User: The target is a polymerase beta nucleotidyltransferase domain-containing protein from Roseobacteraceae, possibly just one domain of it. The design is a 67-residue minibinder.

Target: MTRFEVLLEQRRQLHLKAAMAAWQTIHAQLASKGIEHELFGSLAKGDFREHSDIDLMILGKLTWEERAMVRRIAEDTASNAQVALDLFFAEDFNEKKILALLEH

Starting binder: HRERRIARIRRFIEKMERIIEFLREKIPRMERSGDGENPGRAAYLKRVLRNAKRILRRLREILAALQ

In silico complex, binder last:
């Protein structure tokens, strides 16, 4: 393995480590507040790449305050780790929201 | 305008594909281990999956019309 290939692999491993640490922080905080959630995508499957996002699904129905808290926890943690985050709320996948989406 | 809209729709399609893949894998596993899981949660996620597929179909139609 060339020196260049070693440096690239080291950078990938640092990014993976940062993403895993960010996920573990988010998981602990959401779990402590009783917020149902699941990690998915490349980080969950083990094929995380340099430009991959943390994919996070929030499974429960949430108050406005809980949604704001979830966004703050997940987005601040990912931002501090310099890892991209895709945050999804399962409750947004309903007929009312779909009808609004389809109109635009 | 149009180019930004196309790019945004493509990114959302990619996200929807990942969500659908996740739900398609998660729901059967949840049903197989249902003795320890909430059965209403599986039914709820099935509705989420159905709606996600409808959104993806519409996004693909919109993208095709813009190209």
């Amino acid at each position: 393995m060339t020196r260049f290939e070693v440096l690239l692999e080291q950078r990938r491993q640092l990014h993976l480590k940062a993403a895993m640490a960010a996920w573990q922080t988010i998981h602990a905080q959401l779990a402590s507040k009783g917020i149902e959630h699941e990690l998915f995508g490349s980080l969950a499957k083990g094929d995380f790449r340099e430009h991959s996002d943390i994919d996070l699904m929030i499974l429960g129905k949430l108050t406005w305050e809980e949604r704001a808290m979830v966004r703050r926890i997940a987005e601040d943690t990912a931002s501090n780790a310099q890892v991209a985050l895709d945050l999804f709320f399962a409750e947004d996948f309903n007929e009312k929201k779909i009808l609004a989406l389809l109109e635009h | 305008h149009r180019e930004r809209r196309i790019a945004r729709i493509r990114r959302f399609i990619e996200k929807m594909e990942r969500i659908i893949e996740f739900l398609r894998e998660k729901i059967p596993r949840m049903e197989r281990s249902g003795d320890g899981e909430n059965p209403g949660r599986a039914a709820y996620l099935k509705r989420v999956l159905r709606n996600a597929k409808r959104i993806l179909r519409r996004l693909r139609e919109i993208l095709a019309a813009l190209q």

Where does it sit?

Reply: Binder helix 1 lies across target strand and loop residues, including the nonpolar F40, M57 and F88 and the acidic E38, D55 and D86. Helix 2 runs past the target's F93 toward I98 and L102. Every structure and outcome here is computed, and none is measured.

User: Each trial edits the baseline, the best design so far. What does K15→E/K26→S/N51→G do?

Reply: K15 touches target F88 and forms a salt bridge with D86, K26 pairs with target E38, and N51 hydrogen-bonds to the backbone of target F93. The variant ranks far worse, with no reliable placement. Putting an acid beside D86, removing a positive charge near E38 and loosening the helix with glycine could all contribute.

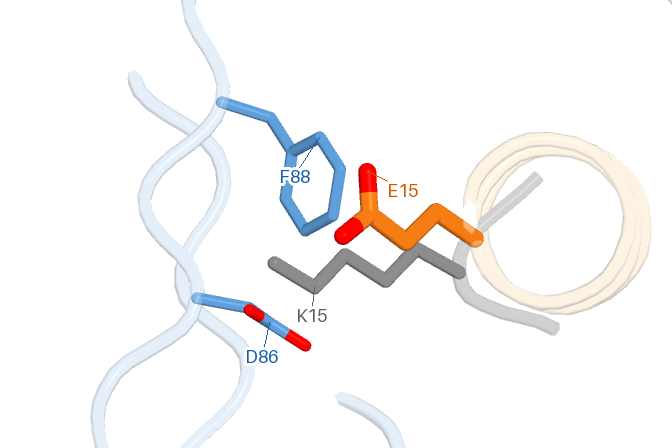
K15→E beside target D86 and F88, with the old side chain gray, the new one orange and target residues blue. Only one of the repeated predictions is pictured each time, with dashes for its possible hydrogen bonds; the discussion ignores those that don't recur across predictions.

User: And K15→S/R18→I?

Reply: Like K15, R18 pairs with target D86, and it also reaches D55. This one ranks worse. S15 touches target F88 and I18 touches F40, but their salt bridges are gone, as is binder E25's with target K45. Nonpolar contact seems a poor substitute for charge pairing here.

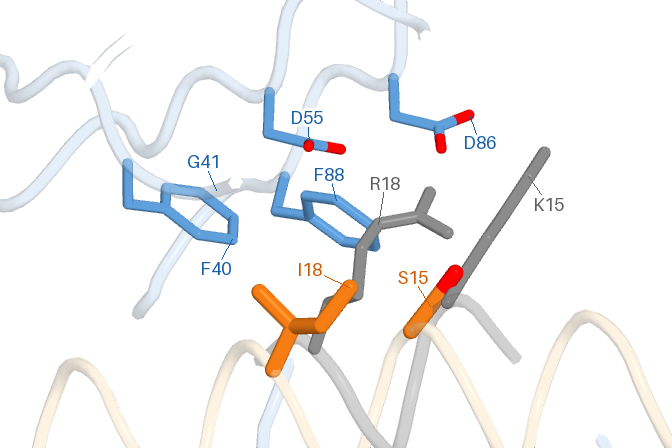
K15→S/R18→I near target F40, D55, D86 and F88.

User: What about K15→H/F22→D/K26→Y?

Reply: Both lysines pair with target acids, while F22 rests against target E38, F40 and M57. The result ranks far worse, and its position is uncertain. Aspartate on a nonpolar patch is a plausible cause, as is the loss of positive charge.

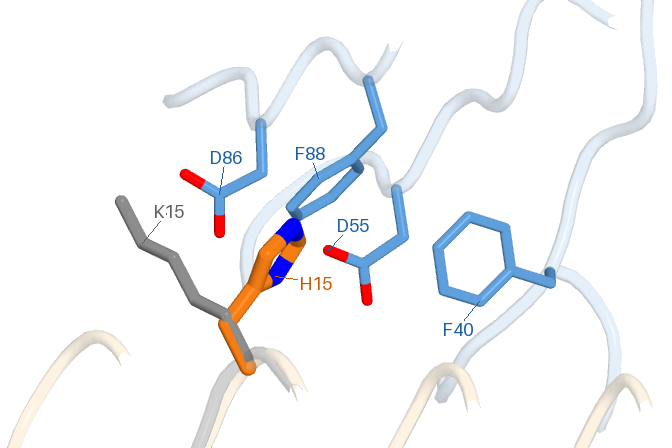
K15→H, laid onto the baseline's pose, near target F40, D55, D86 and F88.

User: How does A52→R fare?

Reply: A52 sits against target F93. The ranking is about the same, so the baseline stays. R52 hydrogen-bonds to the backbone of target F89, A90 and D92, while binder M16 and I19 lose touch with F93. Gains and losses may cancel.

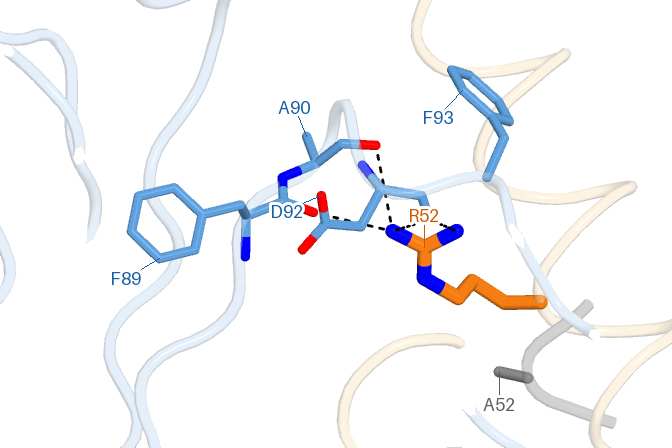
A52→R among target F89, A90, D92 and F93.

User: What happens with K15→I/N51→I?

Reply: K15 pairs with target D86, and N51 bonds to the target's F93 backbone. The design ranks far worse and has no dependable pose. Isoleucine's side chain can make neither polar interaction, which may explain it.

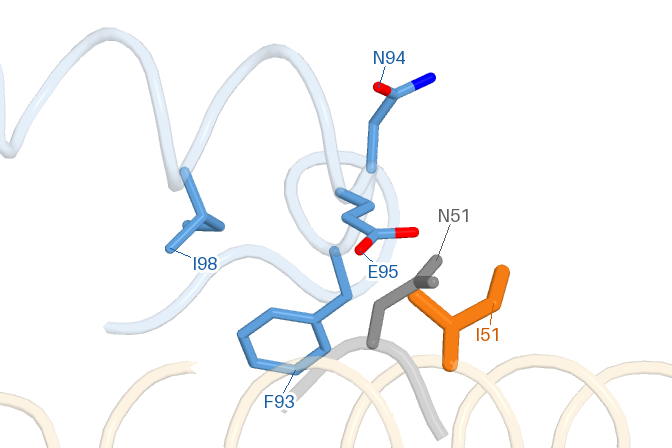
N51→I near target F93, N94, E95 and I98.

User: And F12→L/I19→M?

Reply: F12 has no consistent target contact, whereas I19 nestles among target F40, M57, F88 and F93. Together the edits rank far worse. M19 keeps those neighbors and L12 stays off the target, though binder E25 loses target K45. The contacts don't explain so large a drop.

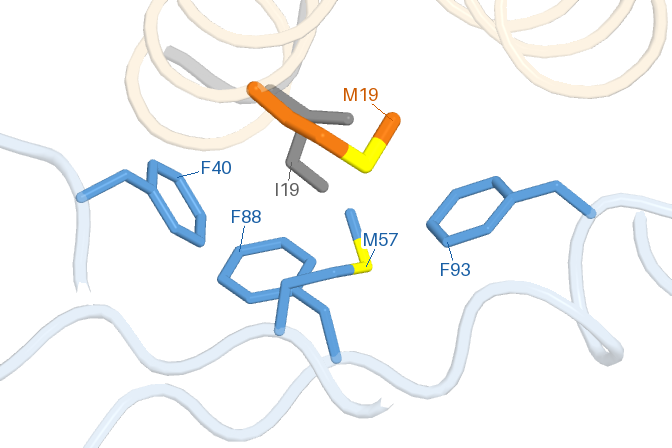
I19→M among target F40, M57, F88 and F93.

User: What does E21→D do?

Reply: E21 forms a salt bridge with target K45. Shortening it leaves the ranking essentially unchanged, and the edit isn't kept. Neither D21 nor binder E25 now pairs with K45, so those bridges appear dispensable.

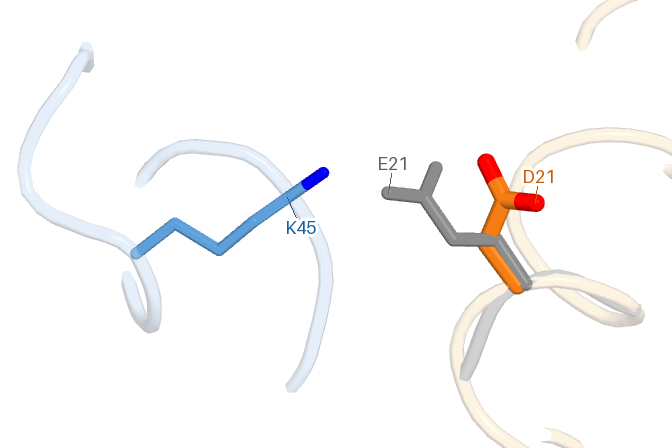
E21→D near target K45.

User: And R41→I?

Reply: R41 pairs with target E36. The variant ranks about level with the baseline, which stays. I41 only grazes E36, and binder E25 loses target K45, suggesting that the E36 bridge also matters little.

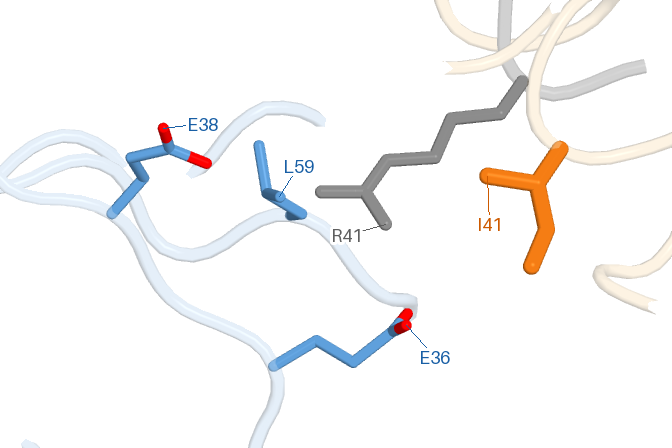
R41→I near target E36, E38 and L59.

User: How about I9→L?

Reply: I9, in helix 1, makes no lasting contact with the target. The edit ranks better and enters the baseline. L9 doesn't engage the target either, so direct contact can't account for the gain. Leucine may favor the helix or fit the binder's own core better.

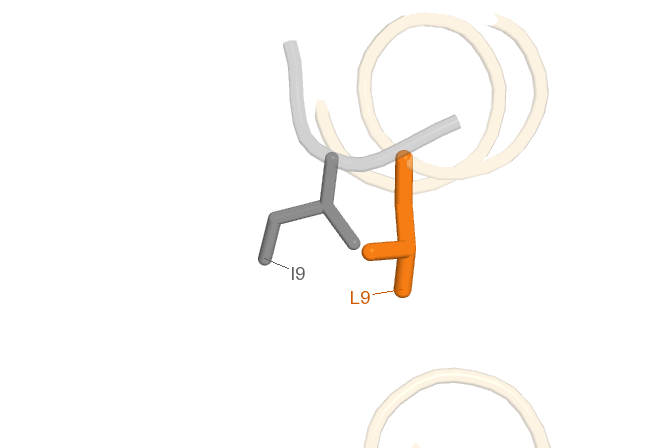
I9→L, with no target residue near enough to draw.

User: What comes of R41→Y?

Reply: R41 still pairs with target E36. With tyrosine, the design ranks far worse. Y41 presses against target E36 and L59, and binder Y44 loses target A90. Since isoleucine is tolerated, the bulky ring is a likelier culprit than the missing charge.

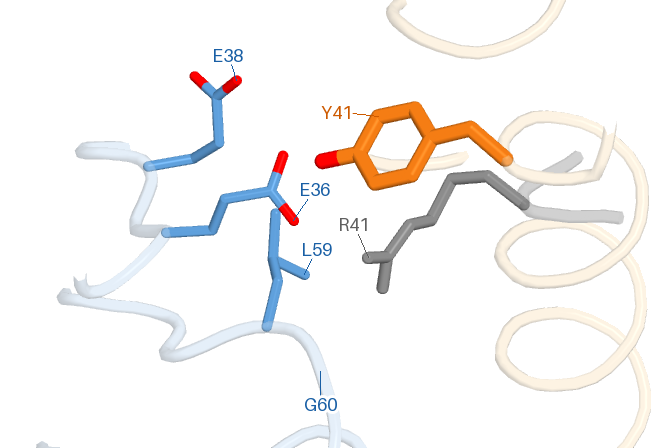
R41→Y near target E36, E38, L59 and G60.

User: And F22→D/I55→Y?

Reply: In this baseline F22 covers target E38, F40, M57 and L59, while I55 meets target F93 and I98. The pair ranks far worse, without a trustworthy pose. Aspartate would bring a negative charge beside E38 and strip nonpolar cover, and tyrosine may crowd its neighbors.

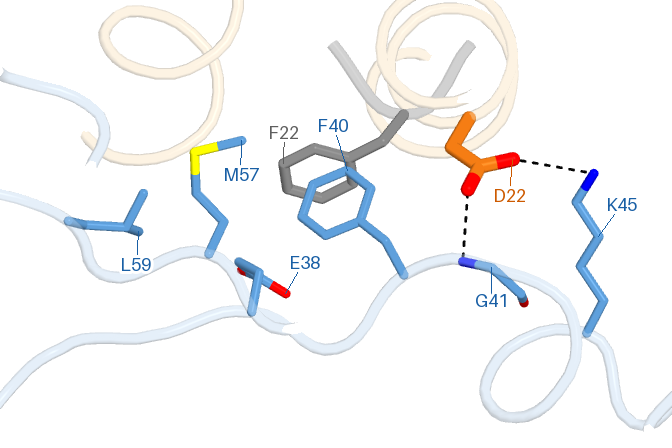
F22→D near target E38, F40, M57 and L59.

User: What about F22→I/K26→L/L45→F?

Reply: F22 covers that same patch, K26 pairs with target E38 and touches L59, and binder L45 only brushes target L59. This combination ranks far worse, and no clear pose emerges. Keeping position 22 nonpolar isn't enough here, though the lost charge or the added bulk at 45 could be responsible.

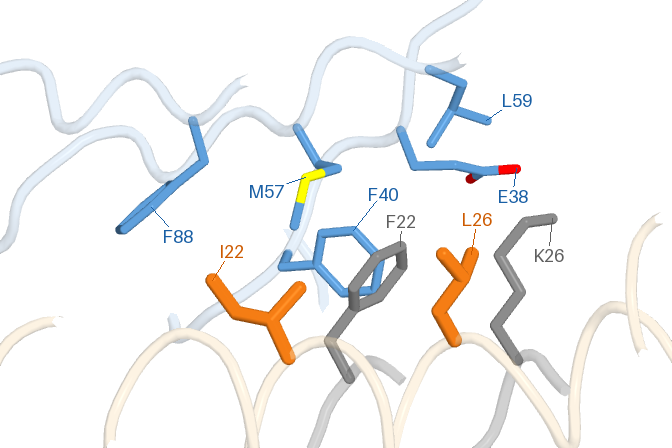
F22→I/K26→L near target E38, F40, M57, L59 and F88.

User: How does K26→H/Y44→R/N51→I do?

Reply: K26 pairs with target E38. Y44 touches target A90 and bonds to the E91 backbone, and N51 bonds to the target's F93 backbone. The trial ranks far worse, with the binder's placement unresolved. Disturbing polar anchors on both helices may be too much.

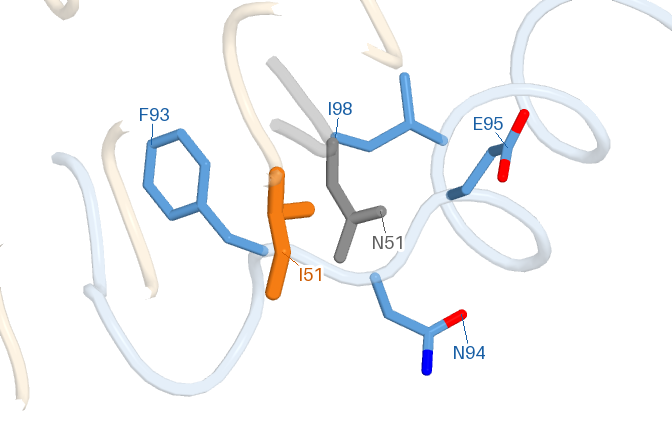
N51→I beside target F93, N94, E95 and I98.

User: And K15→I/E21→Q/R58→W?

Reply: K15 and E21 pair with target D86 and K45, and R58 leans on target L102. These edits rank far worse, giving no credible pose. Since E21's bridge seems dispensable, suspicion falls on the lost lysine or the large tryptophan.

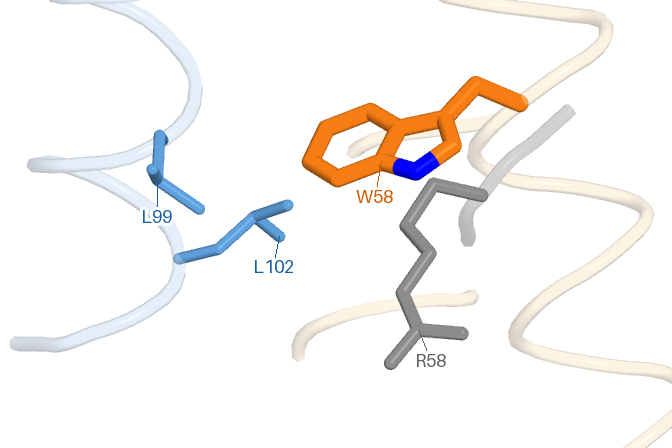
R58→W near target L99 and L102.

User: What does I55→M/R58→I do?

Reply: I55 contacts target F93 and I98, and R58 contacts target L102. The variant ranks better and becomes the baseline. Both new side chains keep those contacts and add target L101. Binder R54 gains target I98, while binder Y44 loses target A90. Fuller nonpolar coverage of this target helix probably helps, though neither edit is tested alone.

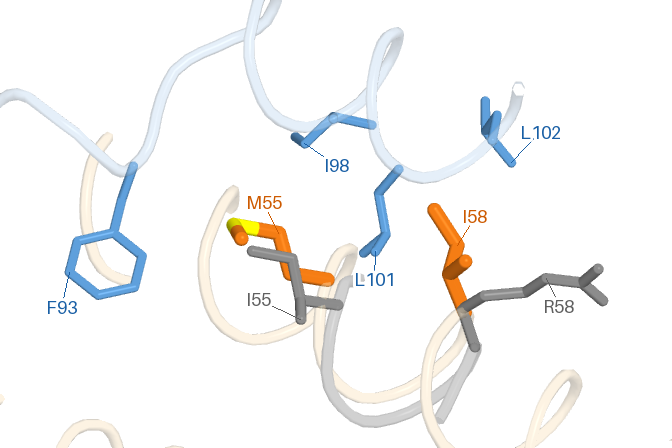
I55→M/R58→I against target F93, I98, L101 and L102.

User: And I58→V?

Reply: I58 lies against target L101 and L102. Valine ranks much the same, so isoleucine stays. V58 reaches both leucines, suggesting that a smaller branched side chain suffices.

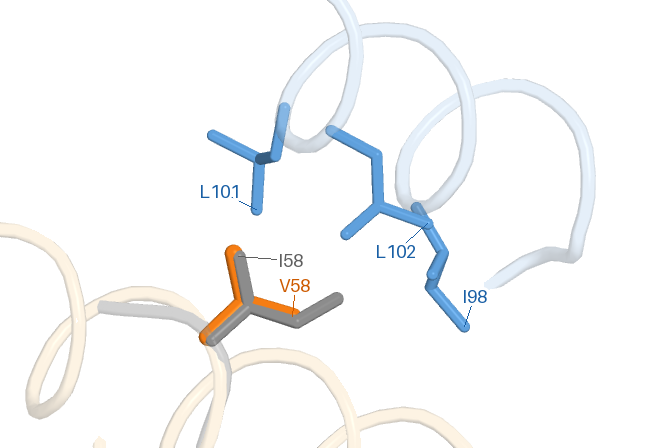
I58→V near target I98, L101 and L102.

User: What about R41→Y/A52→L/I58→V?

Reply: R41 pairs with target E36, A52 touches target F93, and I58 meets the target's L101 and L102. The design ranks far worse and can't be placed with confidence. V58 alone is neutral, while Y41 alone is harmful on an earlier baseline, making tyrosine the main suspect. The effect of L52 remains unknown.

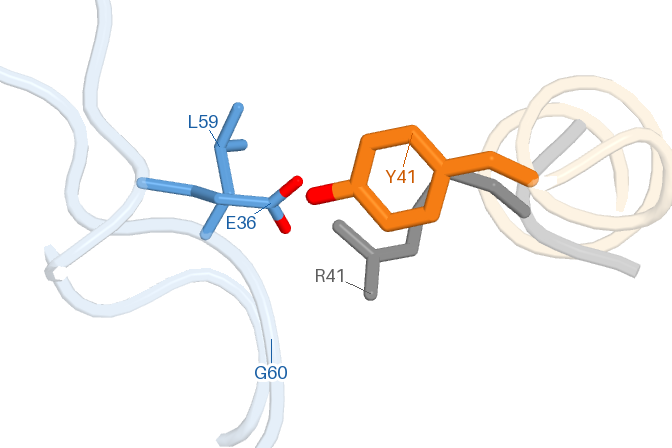
R41→Y beside target E36, L59 and G60.

User: And I19→V/Y44→W/I62→K?

Reply: I19 sits among target F40, M57, F88 and F93. Y44 now touches target K61 and bonds to the E91 backbone, while I62 hardly reaches target L101. This set ranks better and is carried forward.

V19 keeps the same neighbors, and W44 spreads across target G60, K61, A90 and E91. K62 rests on target L101 and hydrogen-bonds to the backbone of L101 and H104. Binder K26 no longer packs against target E38 but keeps the salt bridge. The broader ring and new hydrogen bonds may explain the gain, but their shares can't be separated.

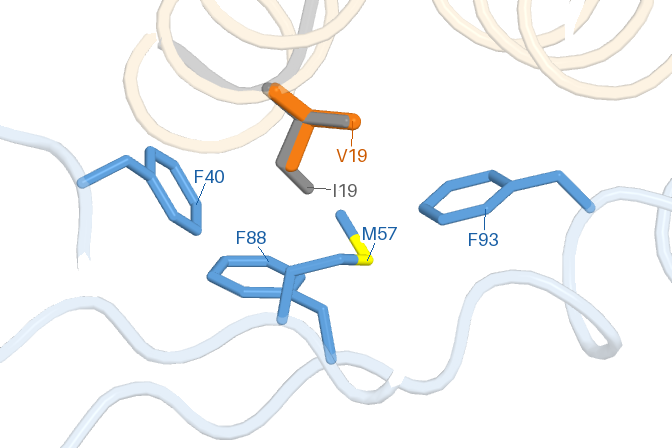
I19→V among target F40, M57, F88 and F93.

User: Which design is best overall?

Reply: The one carrying I9→L/I19→V/Y44→W/I55→M/R58→I/I62→K. It ranks far better than the start, and its interface is predicted with confidence.

Final binder: HRERRIARLRRFIEKMERVIEFLREKIPRMERSGDGENPGRAAWLKRVLRNAKRMLRILREKLAALQ

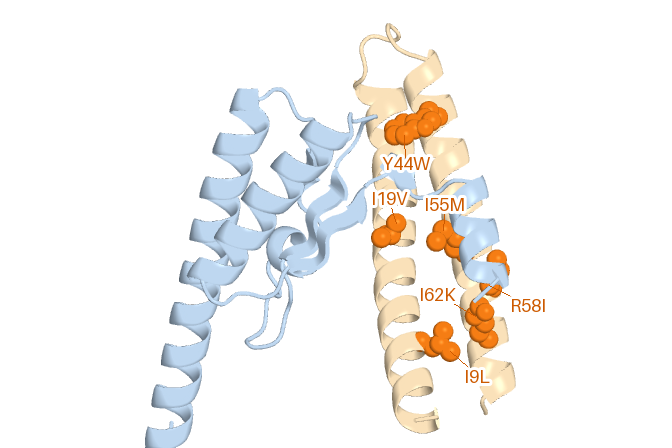
The final complex, with the target pale blue, the binder pale orange and side chains that differ from the start as orange spheres.

User: So what does this target want from a binder?

Reply: The predictions favor a nonpolar center bordered by positive charge. On binder helix 1, that means a compact branched residue at 19 and phenylalanine at 22 over target F40 and M57, with K15, R18 and K26 facing target D86, D55 and E38.

On helix 2, they favor tryptophan at 44, asparagine at 51 for the target's F93 backbone, methionine at 55 and isoleucine or valine at 58 along target I98, L101 and L102, and lysine at 62 for the target's C-terminal backbone. Most of these preferences come from combined edits, so individual credit is uncertain. Away from the interface, leucine at 9 helps on its own.

The salt bridges to target K45 and E36 look optional. The predictions argue against tyrosine at binder position 41 and, less directly, against acids at 15 or 22, methionine at 19 paired with leucine at 12, and giving up the polar contacts at 15, 18, 26 and 51.